# Design review: a nanobody against bacterial thioredoxin

Target, bacterial thioredoxin: MSNATNSEKLIILTDATFQKTISKGVTLVDFWAPWCTPCKIQGPIVSEVAEAIGDKASICKLDVDQNKKIASKLKIRSIPTIIIFKDGEPVKQFIGVKTKAVLLKSVLALTN

Starting nanobody, numbered sequentially along the chain: EVQLVESGGGLVQAGGSLRLSCVASGITDPLNFAAWYRQPPGNERDWVATILGDMTSYADSVKGRFTVSRDNAKNTLYLQMNSLEPEDTATYYCWDNRYDIWGQGTLVTVSS

Modelled complex:
Amino acid sequence: MSNATNSEKLIILTDATFQKTISKGVTLVDFWAPWCTPCKIQGPIVSEVAEAIGDKASICKLDVDQNKKIASKLKIRSIPTIIIFKDGEPVKQFIGVKTKAVLLKSVLALTN
Amino acid sequence: EVQLVESGGGLVQAGGSLRLSCVASGITDPLNFAAWYRQPPGNERDWVATILGDMTSYADSVKGRFTVSRDNAKNTLYLQMNSLEPEDTATYYCWDNRYDIWGQGTLVTVSS
């Protein structure tokens, strides 16, 4: 599924770019797939978080159909799933659709 | 009711090893994102190690000495602690992200 409302601040991750991108600072990753109906709700919310956060954190999406190595390594069993990393360490996971307020609060708490 | 119960603590000489266990009960899904923390006497709780899927990460002070692992058939999180130092003396807690719960803790005392 294409995401026609993606923010320019939103980063598209792949198996190849995942580790480098999460390695420094605060990174939020939305794990999704084109067949996932609830992901259609989560995607625009993540784009709004990316606009609101600006350059304070990296806000990303990773398509689990196209990037099976990372999805398998992290044992992503349901989508949408959001994982927040700080300096390469996973610090928070959300399963299911979450609001902008919840996501924004969680990211900002980690950026100091 | 979901509960985490730590065990395996005790008194050990510097250079020794211990394996801590954290057994989860009342869960509906296997543990996936969990962590160990420790609280030295008179201090705040410090992060020790995290496991998310097959991804593990460690505090700098324990890298190379501690290993976190999980056995989902037993609903158990482990912390293997090798080359123990007096500074590792603390009450060790397990934490689970999905349920946002802590165990009661298990005391590790490392004597010089």

All structures and outcomes here were computed, not measured by experiment.

## CDR1 and CDR2 against target Lys73–Lys75 and Glu89–Gln93

The first variant carried the binder changes Asn32→Ser/Leu52→Ile. Asn32 had hydrogen-bonded to the backbone of target Leu74, and Leu52 had rested against target Leu74, Ile83 and Pro90. The variant was predicted to be a poorer binder than the starting design, which remained the incumbent. It gave no reliable bound structure. Serine may have been too short for the bond, or isoleucine's branching may have fitted the hydrophobic patch badly.

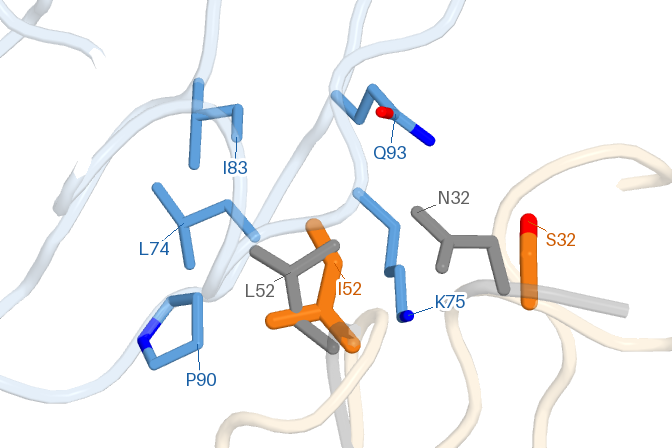
Asn32→Ser/Leu52→Ile near target Leu74, Ile83 and Pro90, with old side chains gray, new ones orange and target residues blue. Throughout, dashed lines are the polar contacts of just the one model drawn; a bond that most other predictions lack is treated as absent in the text.

Asn32→Ile/Asp54→Ala/Ser57→Tyr replaced the same asparagine along with two CDR2 residues. Asp54 had formed a backbone hydrogen bond with target Lys73 and a salt bridge with Lys75, while Ser57 had grazed target Glu89 and Pro90. This variant was modelled to engage the target less strongly than the incumbent. Its contacts were uncertain, but isoleucine and alanine cannot supply the polar side-chain interactions they replaced, a plausible cost.

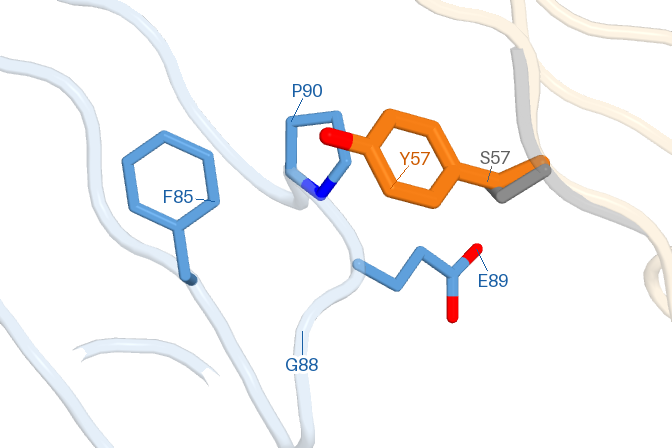
Ser57→Tyr, overlaid on the incumbent's pose, near target Phe85, Glu89 and Pro90.

Phe33→Thr/Leu52→Trp shrank one hydrophobic residue and enlarged another. Phe33 had lain along target Pro90, Val91, Lys92 and Gln93, with Leu52 on the adjoining patch. Predicted binding was weaker, and no dependable pose emerged. Threonine may have covered too little of the target strand, and tryptophan may have crowded the patch.

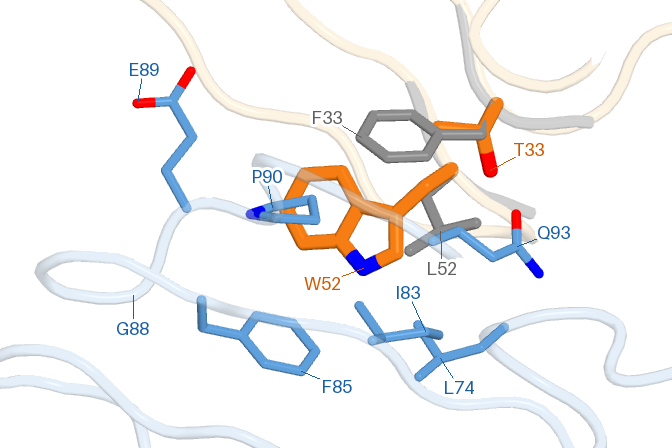
Phe33→Thr/Leu52→Trp, overlaid on the incumbent's pose, near target Leu74, Ile83, Phe85 and Pro90.

Asn32→Leu/Phe33→Leu/Gly53→Tyr altered both CDR1 contacts and a glycine that had skimmed target Lys73, Leu74 and Lys75. It amounted to a predicted downgrade. Without a trustworthy pose, the cause stayed open, although losing the Asn32 amide or forcing a large ring into the glycine's place could each have hurt.

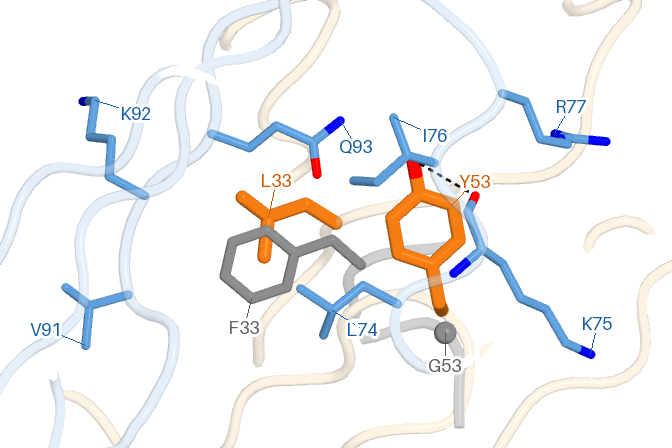
Phe33→Leu/Gly53→Tyr near target Leu74, Lys75, Lys92 and Gln93.

Asn32→Trp/Thr50→His/Asp54→Glu enlarged the residues that had bonded to target Leu74, Glu89 and Lys73/Lys75, respectively. The variant behaved in the calculations as a compromised binder and could not be placed reliably. Glutamate preserved the charge at position 54, so bulk or altered hydrogen-bond geometry seemed the likelier problem.

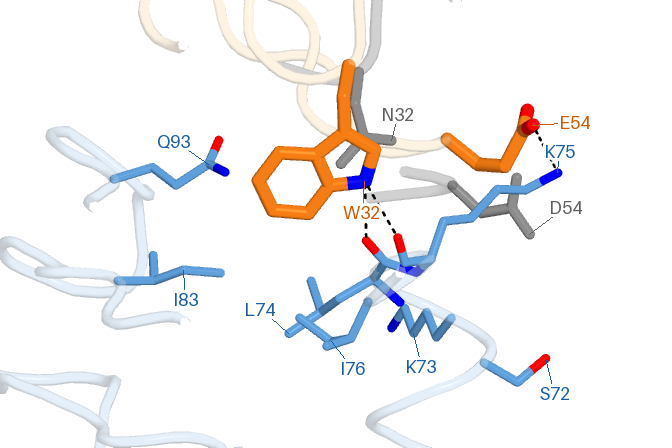
Asn32→Trp/Asp54→Glu near target Lys73, Leu74, Lys75 and Gln93.

Phe33→Tyr/Leu52→Phe/Gly53→Tyr added a hydroxyl to the ring facing target Pro90–Gln93 and put aromatics at two positions beside target Leu74. The variant was expected to hold the target less firmly than the incumbent. Its binding arrangement was unresolved, and the rings may simply have needed more room than this surface offered.

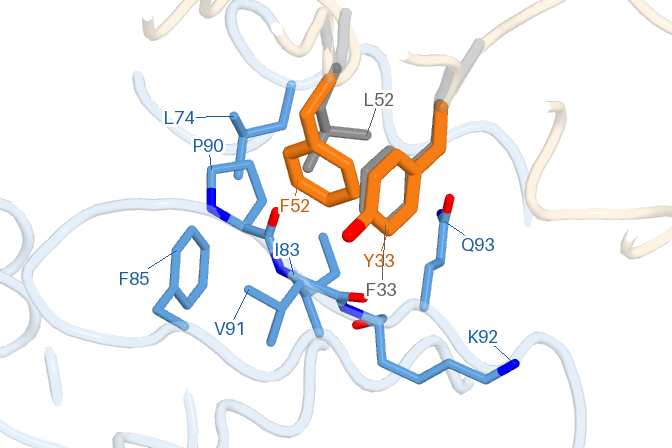
Phe33→Tyr/Leu52→Phe, overlaid on the incumbent's pose, near target Leu74, Ile83, Pro90 and Gln93.

Phe33→Leu/Thr50→Ser trimmed both the residue lying along the target strand and the threonine that had hydrogen-bonded to target Glu89. Computed binding was stronger, and this variant became the incumbent. Leu33 sat against target Pro90 and Lys92, while Ser50 exchanged the Glu89 bond for contact with Pro90. Elsewhere, binder Asn32 gained a hydrogen bond to target Gln93, binder Tyr37 gained one to Glu89, and binder Leu52 reached Phe85.

The smaller side chains may have let the surfaces settle together, though neither change could be credited alone. Leu33 had also appeared in a weaker variant, suggesting that its companions mattered.

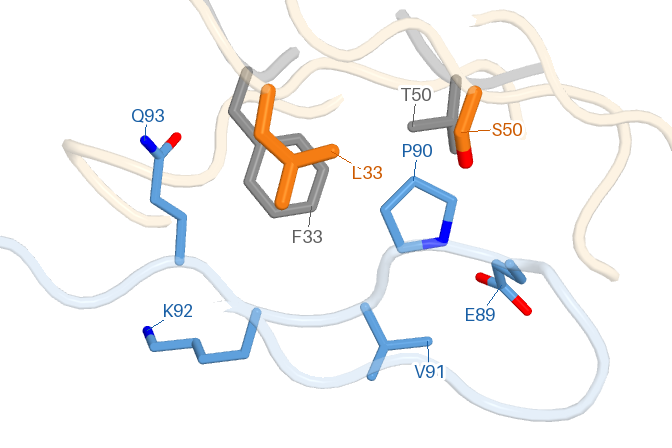
Phe33→Leu/Thr50→Ser near target Glu89, Pro90, Lys92 and Gln93.

Asn32→Leu/Leu52→Thr was made on this new background, where Asn32 bonded to target Leu74 and Gln93, and Leu52 touched target Leu74, Ile83, Phe85 and Pro90. The pair was a large predicted downgrade and yielded no credible complex. Mismatched chemistry was a likely reason, since a hydrogen-bonding position became nonpolar while a hydrophobic one became smaller and polar.

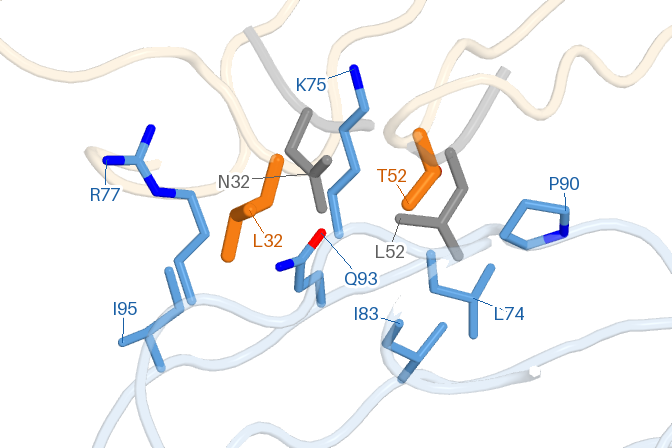
Asn32→Leu/Leu52→Thr near target Leu74, Ile83, Pro90 and Gln93.

## CDR3 and its neighboring loops along target Pro90–Ile95

Arg98→Pro/Asp100→Thr removed two charges from CDR3. Arg98 had only brushed target Ile95, and Asp100 had made no consistent target contact. The variant was modelled as a severely compromised binder, with no settled pose. The old contacts did not explain a loss this large, though an effect on loop shape was possible.

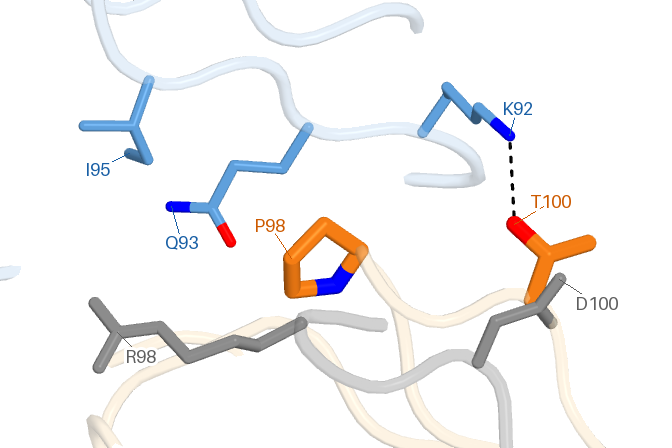
Arg98→Pro/Asp100→Thr near target Lys92, Gln93 and Ile95.

Asn32→Gln/Leu33→Phe lengthened the amide that bonded to target Leu74 and Gln93, and restored the ring where leucine met target Pro90 and Lys92. The variant was predicted to engage far less strongly than the incumbent, and its contacts could not be assigned. Because the starting design had accommodated Phe33, the result hinted that position 32 needed asparagine's length as well as its amide.

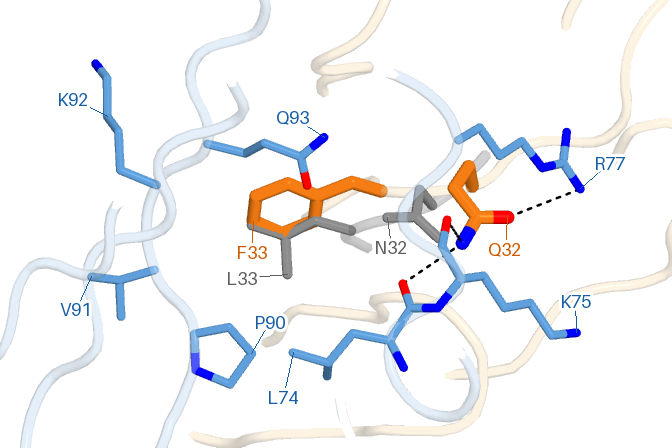
Asn32→Gln/Leu33→Phe near target Leu74, Pro90, Lys92 and Gln93.

In Ser50→Thr/Arg98→Glu/Tyr99→Gly, the serine had touched target Pro90, the arginine had grazed target Ile95, and the tyrosine had lacked a regular partner. Modelled binding was much weaker, with no convincing placement. Those sparse contacts offered little explanation, but the charge reversal or glycine's flexibility might have disturbed CDR3.

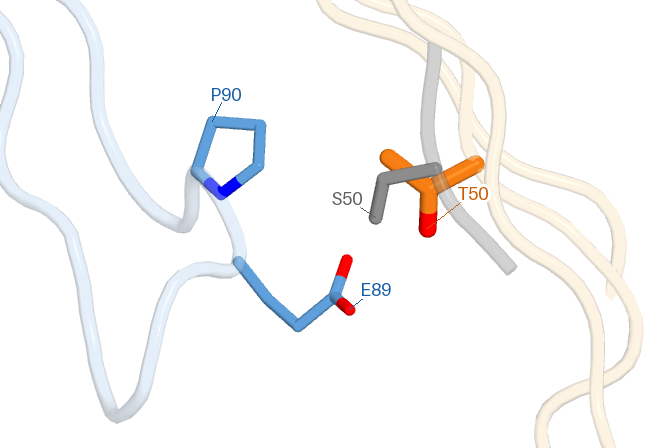
Ser50→Thr near target Glu89 and Pro90.

Gly53→Ser/Asn97→Tyr changed the glycine beside target Lys73–Lys75 and an asparagine that had leaned on target Lys92 and Gln93, bonding to the latter's backbone. The calculations made this a major downgrade and left the pose undetermined. Tyrosine probably could not reproduce the short amide's bond to the strand, though serine may also have constrained CDR2.

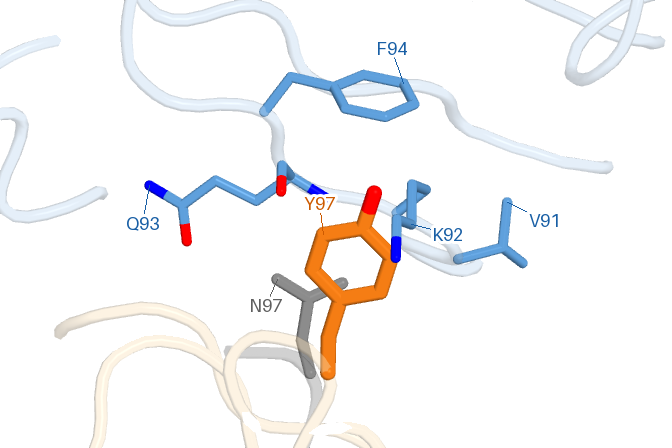
Asn97→Tyr, overlaid on the incumbent's pose, near target Val91, Lys92 and Gln93.

Asn32→Asp/Leu33→Val/Ser57→His altered the amide bonded to target Leu74 and Gln93, the leucine against Pro90 and Lys92, and a serine lightly touching Gly88 and Pro90. The variant behaved as a much poorer binder in prediction, without a reliable structure. Aspartate matches asparagine in size, but its side chain cannot donate a hydrogen bond, which may have mattered. Valine's shorter reach was another candidate.

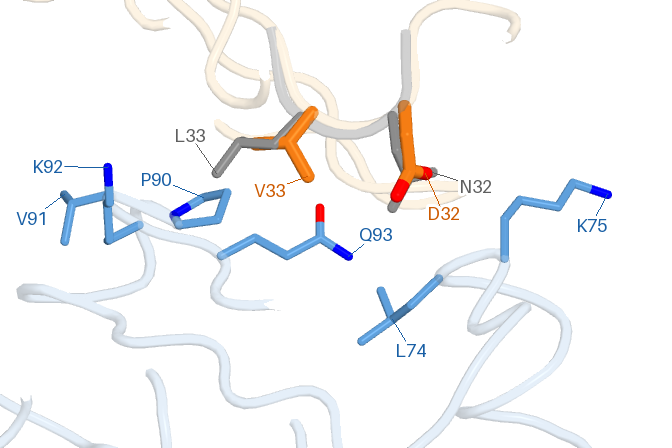
Asn32→Asp/Leu33→Val, overlaid on the incumbent's pose, near target Leu74, Pro90, Lys92 and Gln93.

Met55→Asp/Asn97→Tyr replaced a methionine nestled against target Lys73, Leu74 and Pro90, together with the asparagine bonded to target Gln93. Computed engagement fell far below the incumbent's, and no clear pose was found. A charge beside hydrophobic residues was probably costly. Both Tyr97 variants had now fared badly, although neither tested that change alone.

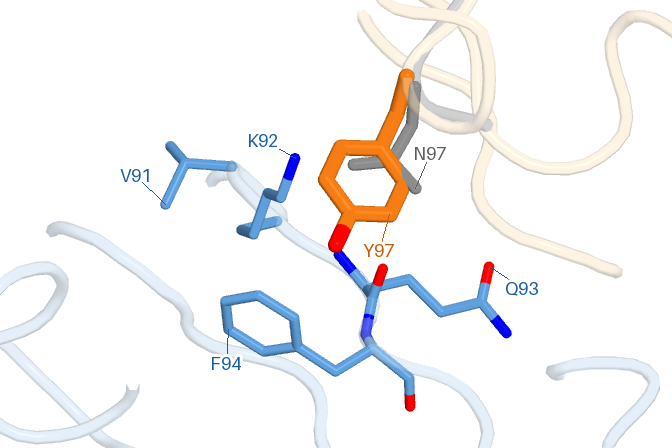
Asn97→Tyr, overlaid on the incumbent's pose, beside target Val91 through Phe94.

Ser50→Thr/Trp95→Tyr/Arg98→Pro changed the serine against target Pro90 and two CDR3 residues in marginal contact, Trp95 with target Val91 and Arg98 with target Ile95. Predicted binding was much stronger, and the variant became the incumbent. Pro98 pressed against target Gln93 and Ile95, whereas Thr50 only grazed Pro90 and binder Tyr95 made no lasting contact.

In CDR1, Asp29 gained contact with target Arg77, Asn32 settled against target Gln93, and the Leu33 backbone hydrogen-bonded to that same glutamine. In exchange, binder Asn32 lost its bond to target Leu74, binder Tyr37 lost its bond to target Glu89, and binder Trp47 no longer lay against Glu89.

Proline's rigid ring may have shaped CDR3 to fit the strand. However, Pro98 and Thr50 had each appeared in a much weaker variant, so the gain seemed to depend on context, perhaps on introducing Tyr95 or retaining Tyr99 and Asp100.

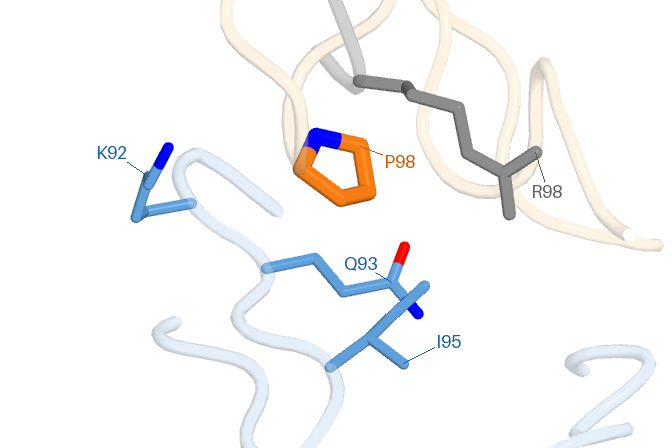
Arg98→Pro near target Lys92, Gln93 and Ile95.

## The contacts around target Gln93 and Arg77

Leu33→Val/Asn97→Arg changed two residues on the target strand. Leu33 had covered target Pro90, Lys92 and Gln93, while Asn97 had bonded to the backbones of target Val91 and Gln93 and, through its own backbone, to Lys92. The result was a steep predicted downgrade with no dependable contacts. Arginine was probably too long for this network and may have been repelled by Lys92, while valine may have loosened the packing.

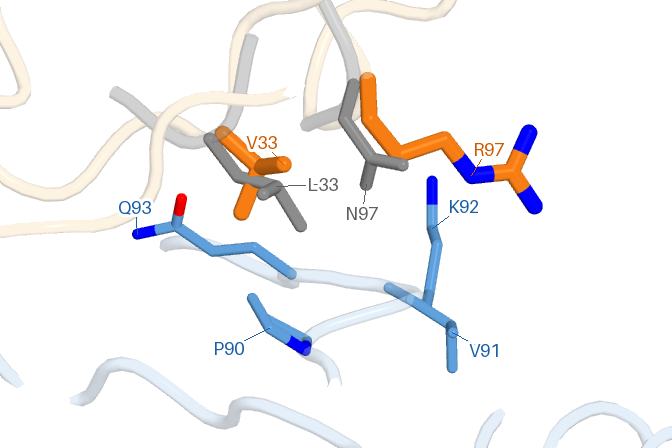
Leu33→Val/Asn97→Arg, overlaid on the incumbent's pose, near target Pro90 through Gln93.

Pro30→Glu/Leu33→Gln replaced a proline at the fringe of target Arg77 and the same strand-covering leucine. The variant was modelled as a badly compromised binder. Its placement was too uncertain to show whether glutamate paired with Arg77. Losing proline's rigidity or leucine's nonpolar surface could have outweighed any attraction.

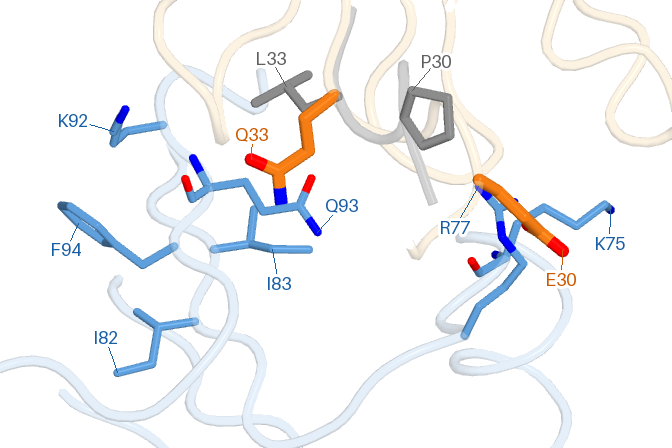
Pro30→Glu/Leu33→Gln near target Lys75, Arg77, Lys92 and Gln93.

## The interface as a whole

The best design carried Phe33→Leu/Trp95→Tyr/Arg98→Pro, with position 50 back at its original threonine. It was predicted to bind far better than the starting nanobody, and its interface was modelled with confidence.

Final nanobody: EVQLVESGGGLVQAGGSLRLSCVASGITDPLNLAAWYRQPPGNERDWVATILGDMTSYADSVKGRFTVSRDNAKNTLYLQMNSLEPEDTATYYCYDNPYDIWGQGTLVTVSS

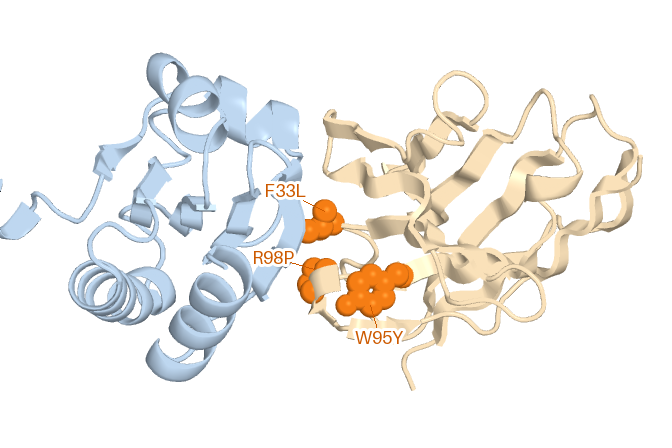
The final complex, with the target pale blue, the binder pale orange and the side chains of Phe33→Leu/Trp95→Tyr/Arg98→Pro as orange spheres.

Along target Pro90–Ile95, the predictions favored compact binder residues: short amides at Asn32 and Asn97 for hydrogen bonds, and nonpolar Leu33 and Pro98 for packing. The target's hydrophobic patch of Leu74, Ile83, Phe85 and Pro90 suited the medium-sized nonpolar side chains of binder Leu52 and Met55. The target's basic residues took acidic partners, with binder Asp54 pairing with Lys75 and binder Asp29 with Arg77. Asp29 also hydrogen-bonded to target Ser78, and the small polar Ser57 to target Glu89.

The predictions disfavored variants that replaced binder Asn32, Leu52 or Asn97, enlarged Gly53, put a charge at 55, or placed valine or a polar residue at 33. They also favored leaving Tyr99 and Asp100 in place, despite their lack of steady target contact. Every variant combined several changes, so these preferences were inferred from combinations and were not established one residue at a time.